Biochemist: What surface does this nanobody cover on its target, the DUF4382 domain-containing protein from Roseivirga?

Target: MKKLILSTFALLLVLSCSDEPAPFEAYPQTHDIRFTIEASDKRGSEIDLDIEGDNLDISWRSSSNDNLPLDISYPNTTVAYLTIATINYRDLSEVQVGVPFEPYTIKMTIRVDDEIVESKEVTISESGQVDFVNYSFQ

Starting nanobody: QVKLEESGGGLVQAGGSLRLSCAASGRWGVLNNYGWFRQTPGKERELVAAIHLILDITHYADSVKGRFTISRDNAKSTVYLQMNSLKPEDTAVYYCAAGRRRRTYDYWGPGTQVTVSS

In silico complex, binder last:
């Protein structure tokens, strides 16, 4: 009879995810989330931080251009499946006519429970250059 | 500032196809969430299709499922709407919209007219 075939098919679909990222039923989870930006030079910047997901919308926006180095933590944060943590960076180095832009480096890092989950080192080579890093909870 | 520009609109016969493009320029921060909206005179704007570029999740209005496909160019900041099997009811101004957060649309293009004749 067809009953066994349907049951086997349904069970196989459920069980086939053994080595995949944590399934959605493992959420919500509670984590310490930490954002850092290190720089090789003291430069003006604009920085946005976001932690966004179902029932969660944390944001931090820089209020001045003096933000480096950045180190901001969100301890004991409850996140849903597919929550995204993001660092957005924009260079606001002072522009002077006839003065070449002096490149510098930044290192953007997202930590979850003291472990680095995303890190990006980039050379800022022109005025107003933008970059970002994200991590999704899966 | 962020600029969104649509292209690819026009006049097409029922049953035909069009491909809309949305190009983003002047971006500050990553724009992860894109949507195509449409509006007819006297009605509210409706979401037709959406894509989240980090999660690779798409959404479609019931009225366009199976006929429209939203996609992106991996190398460019460009999002597309492929519209197949077009009907007169699809006649509208189509808008590209984008935001940094899912289901939030902070930036809008000027819109492109799509007209589907019988």
């Amino acid at each position: 009879m067809k009953k066994l075939i349907l049951s086997t098919f349904a069970l196989l679909l459920v069980l086939s995810c053994s080595d995949e990222p944590a399934p959605f039923e493992a959420y919500p989870q509670t984590h310490d989330i930490r954002f850092t930006i290190e720089a090789s030079d003291k430069r003006g910047s604009e920085i946005d931080l976001d932690i966004e997901g179902d029932n969660l919308d944390i944001s931090w926006r820089s209020s001045s251009n003096d933000n480096l180095p950045l180190d901001i933590s969100y301890p004991n944060t409850t996140v849903a499946y597919l929550t995204i943590a993001t660092i957005n960076y924009r260079d606001l180095s002072e522009v002077q006519v006839g003065v070449p832009f002096e490149p510098y480096t930044i290192k953007m890092t997202i930590r979850v429970d003291d472990e680095i989950v995303e890190s990006k080192e980039v050379t800022i080579s022109e005025s107003g250059q933008v970059d970002f890093v994200n991590y999704s909870f899966q | 500032q962020v600029k969104l520009e649509e292209s690819g609109g026009g006049l097409v016969q029922a049953g035909g196809s069009l491909r809309l493009s949305c190009a983003a320029s002047g971006r500050w921060g990553v724009l992860n969430n894109y949507g195509w909206f449409r509006q007819t005179p006297g009605k509210e704007r409706e979401l037709v299709a959406a894509i989240h570029l980090i999660l690779d999740i798409t959404h479609y209005a019931d009225s366009v499922k199976g006929r429209f496909t939203i996609s992106r160019d991996n190398a460019k900041s460009t999002v597309y709407l492929q519209m197949n099997s077009l009907k007169p009811e699809d006649t509208a101004v189509y808008y590209c919209a984008a935001g940094r957060r899912r289901r939030t649309y902070d930036y809008w293009g000027p819109g492109t007219q799509v007209t589907v004749s019988s």

Structural biologist: Mostly a face of beta strands, with acidic residues such as D48, D50 and E52 alongside the hydrophobic L82 and I84. The structures and effects on binding are all computed, not measured. Numbering is sequential along each chain, without an antibody scheme.

Biochemist: Binder G29, in CDR1, grazes target N88. What does G29->L do to affinity?

Structural biologist: It raises predicted affinity, and this design becomes the running best. Leucine rests against target D48 and N88, probably covering surface that glycine leaves open.

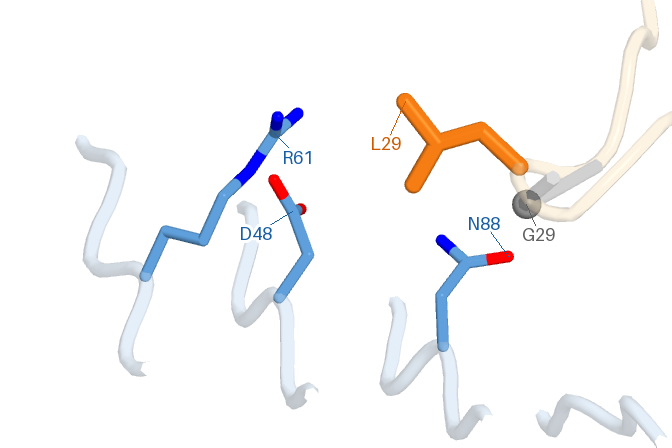
G29->L near target D48, R61 and N88, with the old side chain gray, the new one orange and target residues blue. Dashes in these pictures mark polar contacts in a single prediction; some don't hold up in repeat predictions, and the text doesn't count them.

Biochemist: Binder R101, in CDR3, forms salt bridges with target D50 and D57 and touches E52. Does R101->T bind better?

Structural biologist: No, it is predicted to bind worse. Threonine keeps only the contact with target E52, and in this setting nothing seems to replace the salt bridges.

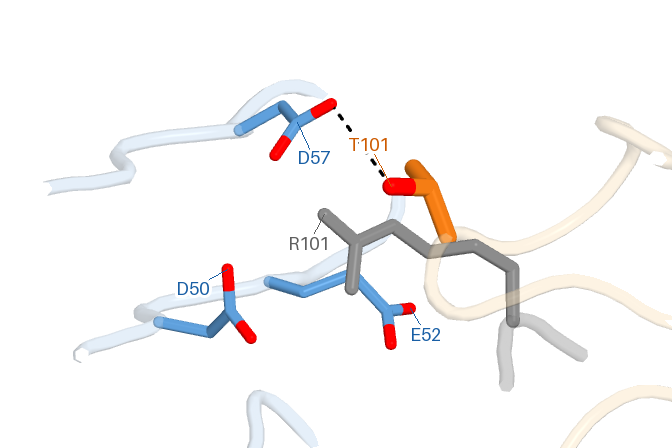
R101->T beside target D50, E52 and D57.

Biochemist: Binder L29 lies against target D48 and N88. Suppose it becomes tryptophan, L29->W. Is binding predicted to drop?

Structural biologist: No, it's predicted to rise, making this the running best. Tryptophan meets target N88, R90 and V130. The pose shifts: binder W28 leaves target E46, I47 and D48, while binder R27 gains salt bridges to target E46 and D48. Both the broad ring and the new charge pairing may contribute.

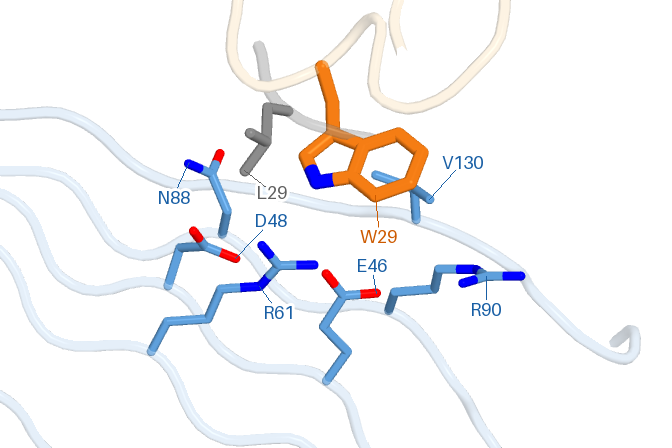
L29->W with target E46, D48, N88, R90 and V130.

Biochemist: Besides those salt bridges, binder R27 in CDR1 touches the like-charged target R61. Binder I57, in CDR2, brushes target L82. Do R27->P and I57->V together improve recognition?

Structural biologist: No, predicted recognition is far worse. Neither new residue holds a steady contact. Losing the salt bridges is the likelier cause, though the substitutions aren't separated here.

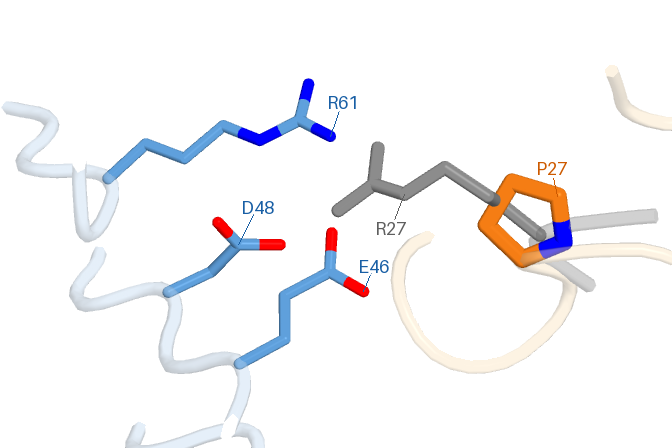
R27->P near target E46, D48 and R61.

Biochemist: Binder L55, in CDR2, sits on target L82 and I84. Up, down or flat for L55->F?

Structural biologist: Predicted binding goes sharply down. No reliable pose emerges, so contacts can't explain it. The ring may fit poorly where leucine sits.

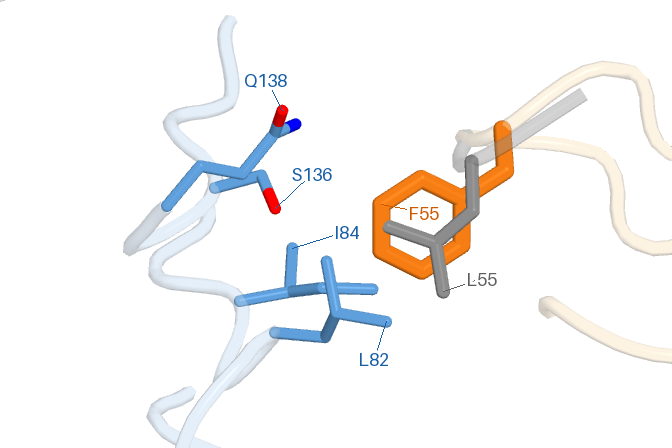
L55->F with target L82, I84, S136 and Q138.

Biochemist: Binder R27 pairs with target E46 and D48, and binder I54 in CDR2 touches target I84 and N134. Briefly, how does R27->Y with I54->L change binding?

Structural biologist: It erodes predicted binding. Tyrosine hydrogen-bonds to target D48 and R61, and leucine adds target T86 and F132, but binder L55 loses target L82. The gains apparently don't repay that loss and the missing salt bridges, though neither substitution can be blamed alone.

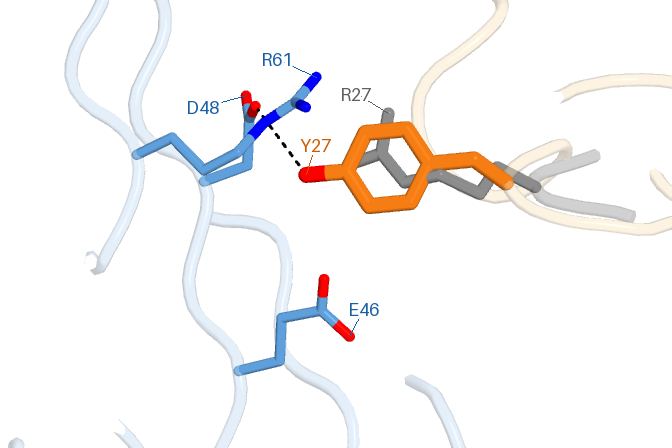
R27->Y near target E46, D48 and R61.

Biochemist: Binder N32, in CDR1, has no steady target contact. What does N32->K do to affinity?

Structural biologist: Nothing meaningful; predicted affinity holds steady, and the running best stands. Lysine forms a salt bridge with target D50 while binder R101 loses its own, which looks like a simple exchange of partners.

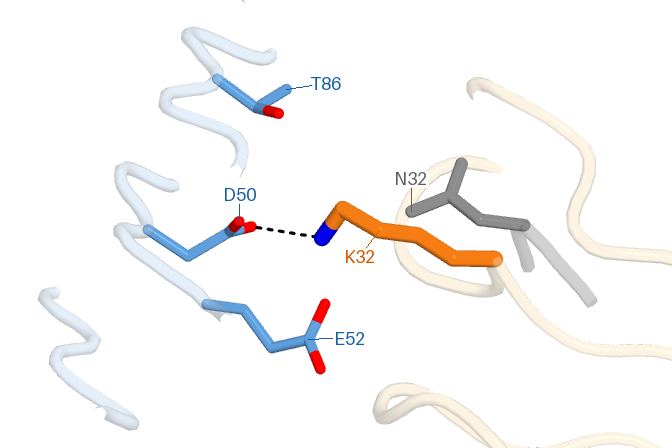
N32->K beside target D50, E52 and T86.

Biochemist: Binder R102, in CDR3, pairs with target E52 and hydrogen-bonds to the backbone of target L82. Does R102->M bind better?

Structural biologist: No, modelled binding is worse. Methionine finds no lasting contact, presumably because it has neither arginine's charge nor its side-chain hydrogen-bond donors.

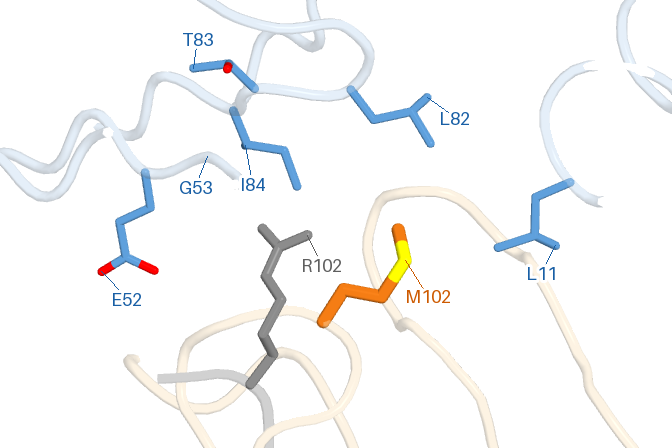
R102->M with target E52, G53, L82 and I84.

Biochemist: Binder L55 touches target L82 and I84, and binder R101 pairs with target D50 and D57. With both L55->I and R101->T, is binding predicted to drop?

Structural biologist: No, it's predicted to stay level, so neither is carried forward. Isoleucine keeps leucine's partners, and threonine touches only target E52. Binder R100 picks up a salt bridge to target D57 and binder H52 a hydrogen bond to target E52, which may offset the missing arginine.

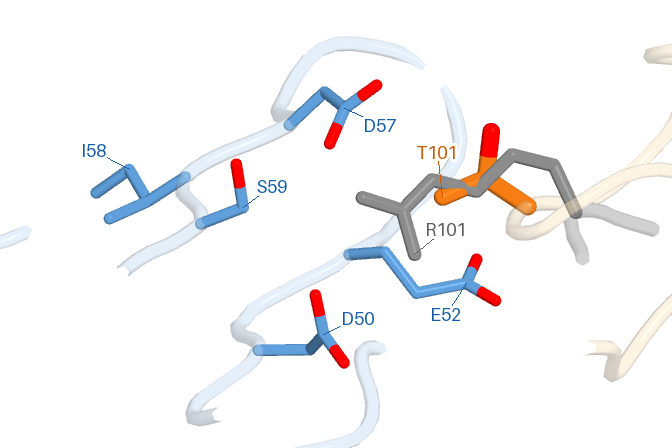
R101->T near target D50, E52, D57 and S59.

Biochemist: Binder R27 still has its salt bridges to target E46 and D48. Does R27->S alone improve recognition?

Structural biologist: No, predicted recognition worsens. Serine makes no steady contact, and the pose shifts, with binder W28 returning to target E46 and D48 and binder W29 losing target R90 and V130. Arginine's reach and charge probably help hold this loop in place.

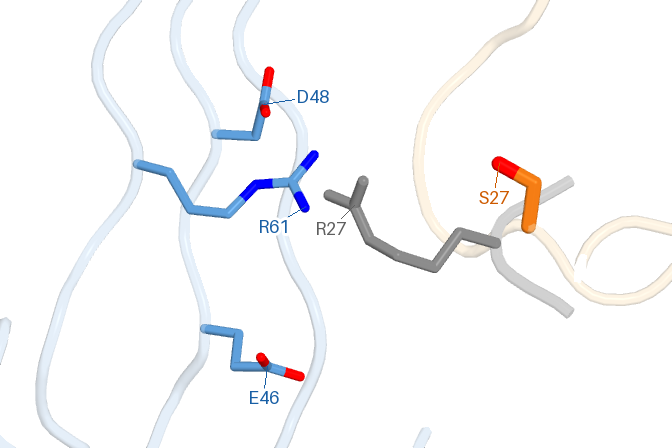
R27->S near target E46, D48 and R61.

Biochemist: Binder I57 only skims target L82. Up, down or flat for I57->L?

Structural biologist: Flat in the prediction, so the running best stays. Leucine skims the same residue, and the position seems too peripheral for so mild a substitution to matter.

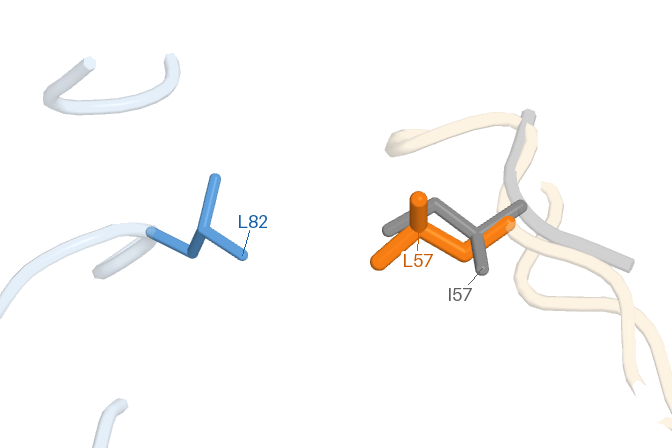
I57->L beside target L82.

Biochemist: Binder W29 covers target N88, R90 and V130, while binder R101 pairs with target D50 and D57. How does W29->P with R101->T change binding?

Structural biologist: It boosts predicted binding, and both enter the running best. Proline hardly reaches target D48, but the pose shifts. Binder W28 hydrogen-bonds to target E46, and binder R27 trades target E46 and D48 for a salt bridge with E126 and contact with V130, moving away from the positive R61. Threonine now nestles against target D50, E52 and D57, hydrogen-bonding to D57. Since R101->T alone does harm in an earlier design, the benefit probably depends on this rearrangement. Proline's own share isn't isolated.

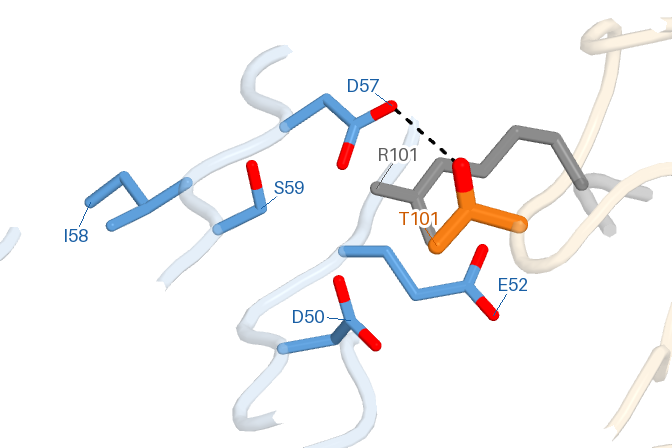
R101->T with target D50, E52, D57 and S59.

Biochemist: In CDR3, binder R100 pairs with target D50 and lies against R61, while binder T101 has that hydrogen bond to target D57. What do R100->L and T101->L together do to affinity?

Structural biologist: They lower predicted affinity greatly, leaving no dependable pose to inspect. Hydrophobic side chains plausibly suit this acidic patch badly, but I can't apportion the loss between them.

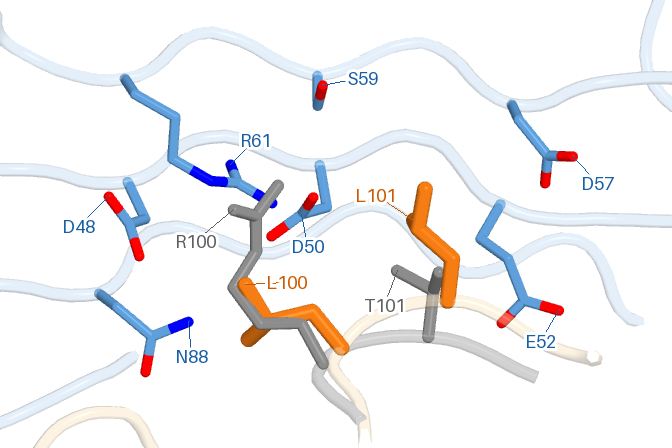
R100->L and T101->L near target D48, D50, E52, D57 and R61.

Biochemist: Binder L55 still rests on target L82 and I84. Does L55->F make the current running best bind better?

Structural biologist: No, it's predicted to bind worse. Phenylalanine keeps those contacts and reaches target S136, but binder I54 loses target N134. The larger ring may push its neighbor out of place.

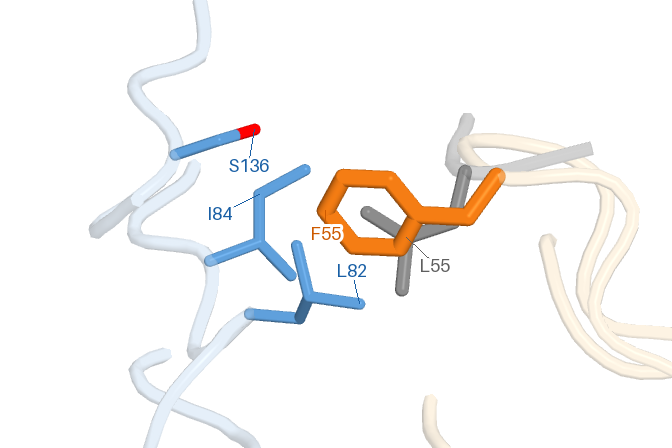
L55->F beside target L82, I84 and S136.

Biochemist: Binder P29 makes only glancing contact with target D48. Assuming P29->Y, is binding predicted to drop?

Structural biologist: Yes, it's predicted to drop. Tyrosine hydrogen-bonds to target E46 and covers N88, R90 and V130, but the pose shifts. Binder R27 returns from target E126 to E46 and D48, and binder W28 loses its hydrogen bond. A large ring here seems useful in one arrangement but at odds with the one that accompanies proline and threonine.

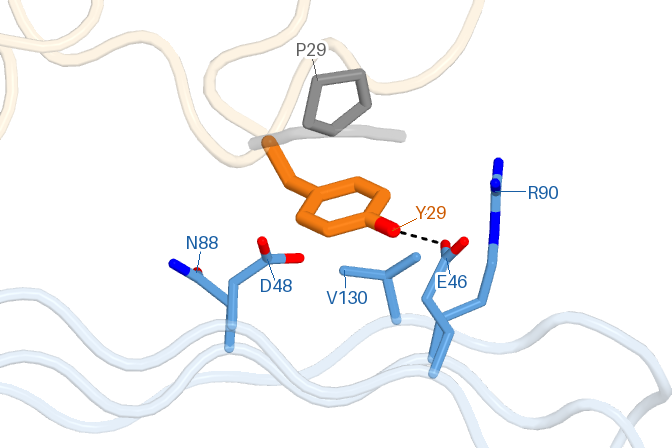
P29->Y with target E46, D48, N88, R90 and V130.

Biochemist: Which design is best overall?

Structural biologist: The one carrying G29->P and R101->T relative to the start. Its predicted binding is far better than the starting nanobody's, and its interface is modelled with confidence.

Final nanobody: QVKLEESGGGLVQAGGSLRLSCAASGRWPVLNNYGWFRQTPGKERELVAAIHLILDITHYADSVKGRFTISRDNAKSTVYLQMNSLKPEDTAVYYCAAGRTRRTYDYWGPGTQVTVSS

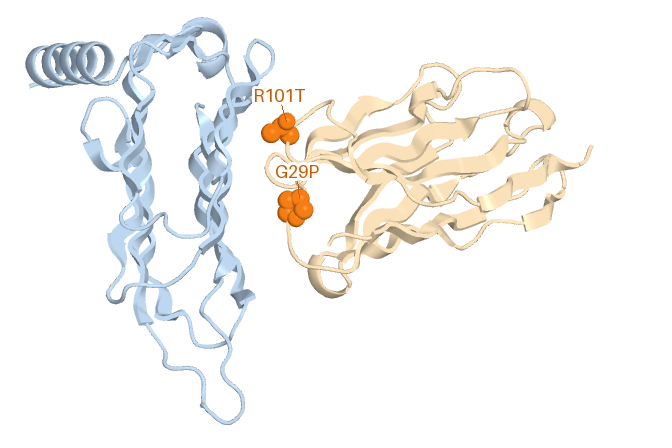
The final complex, with the target pale blue, the binder pale orange and the changed binder side chains, P29 and T101, as orange spheres.

Biochemist: So what does this target want from a binder?

Structural biologist: The predictions favor arginines facing its acidic residues: binder R27 at target E126, binder R100 at target D50, binder R102 at target E52 and D54, and binder R103 at target D54. Binder H52 and the small, polar T101 add hydrogen bonds to that acidic surface. Medium aliphatic side chains suit binder positions 54 and 55, over target L82 and I84. Binder W28 spreads its ring from target E46 and D48 to N88, R90 and V130, although its importance, like that of binder H52 and R103, is inferred from contacts alone.

On the binder, the predictions favor keeping P29 and T101 together. They argue against phenylalanine at 55, leucines at both 100 and 101, removing arginine at 27 or 102, and tyrosine at 29 once T101 is present.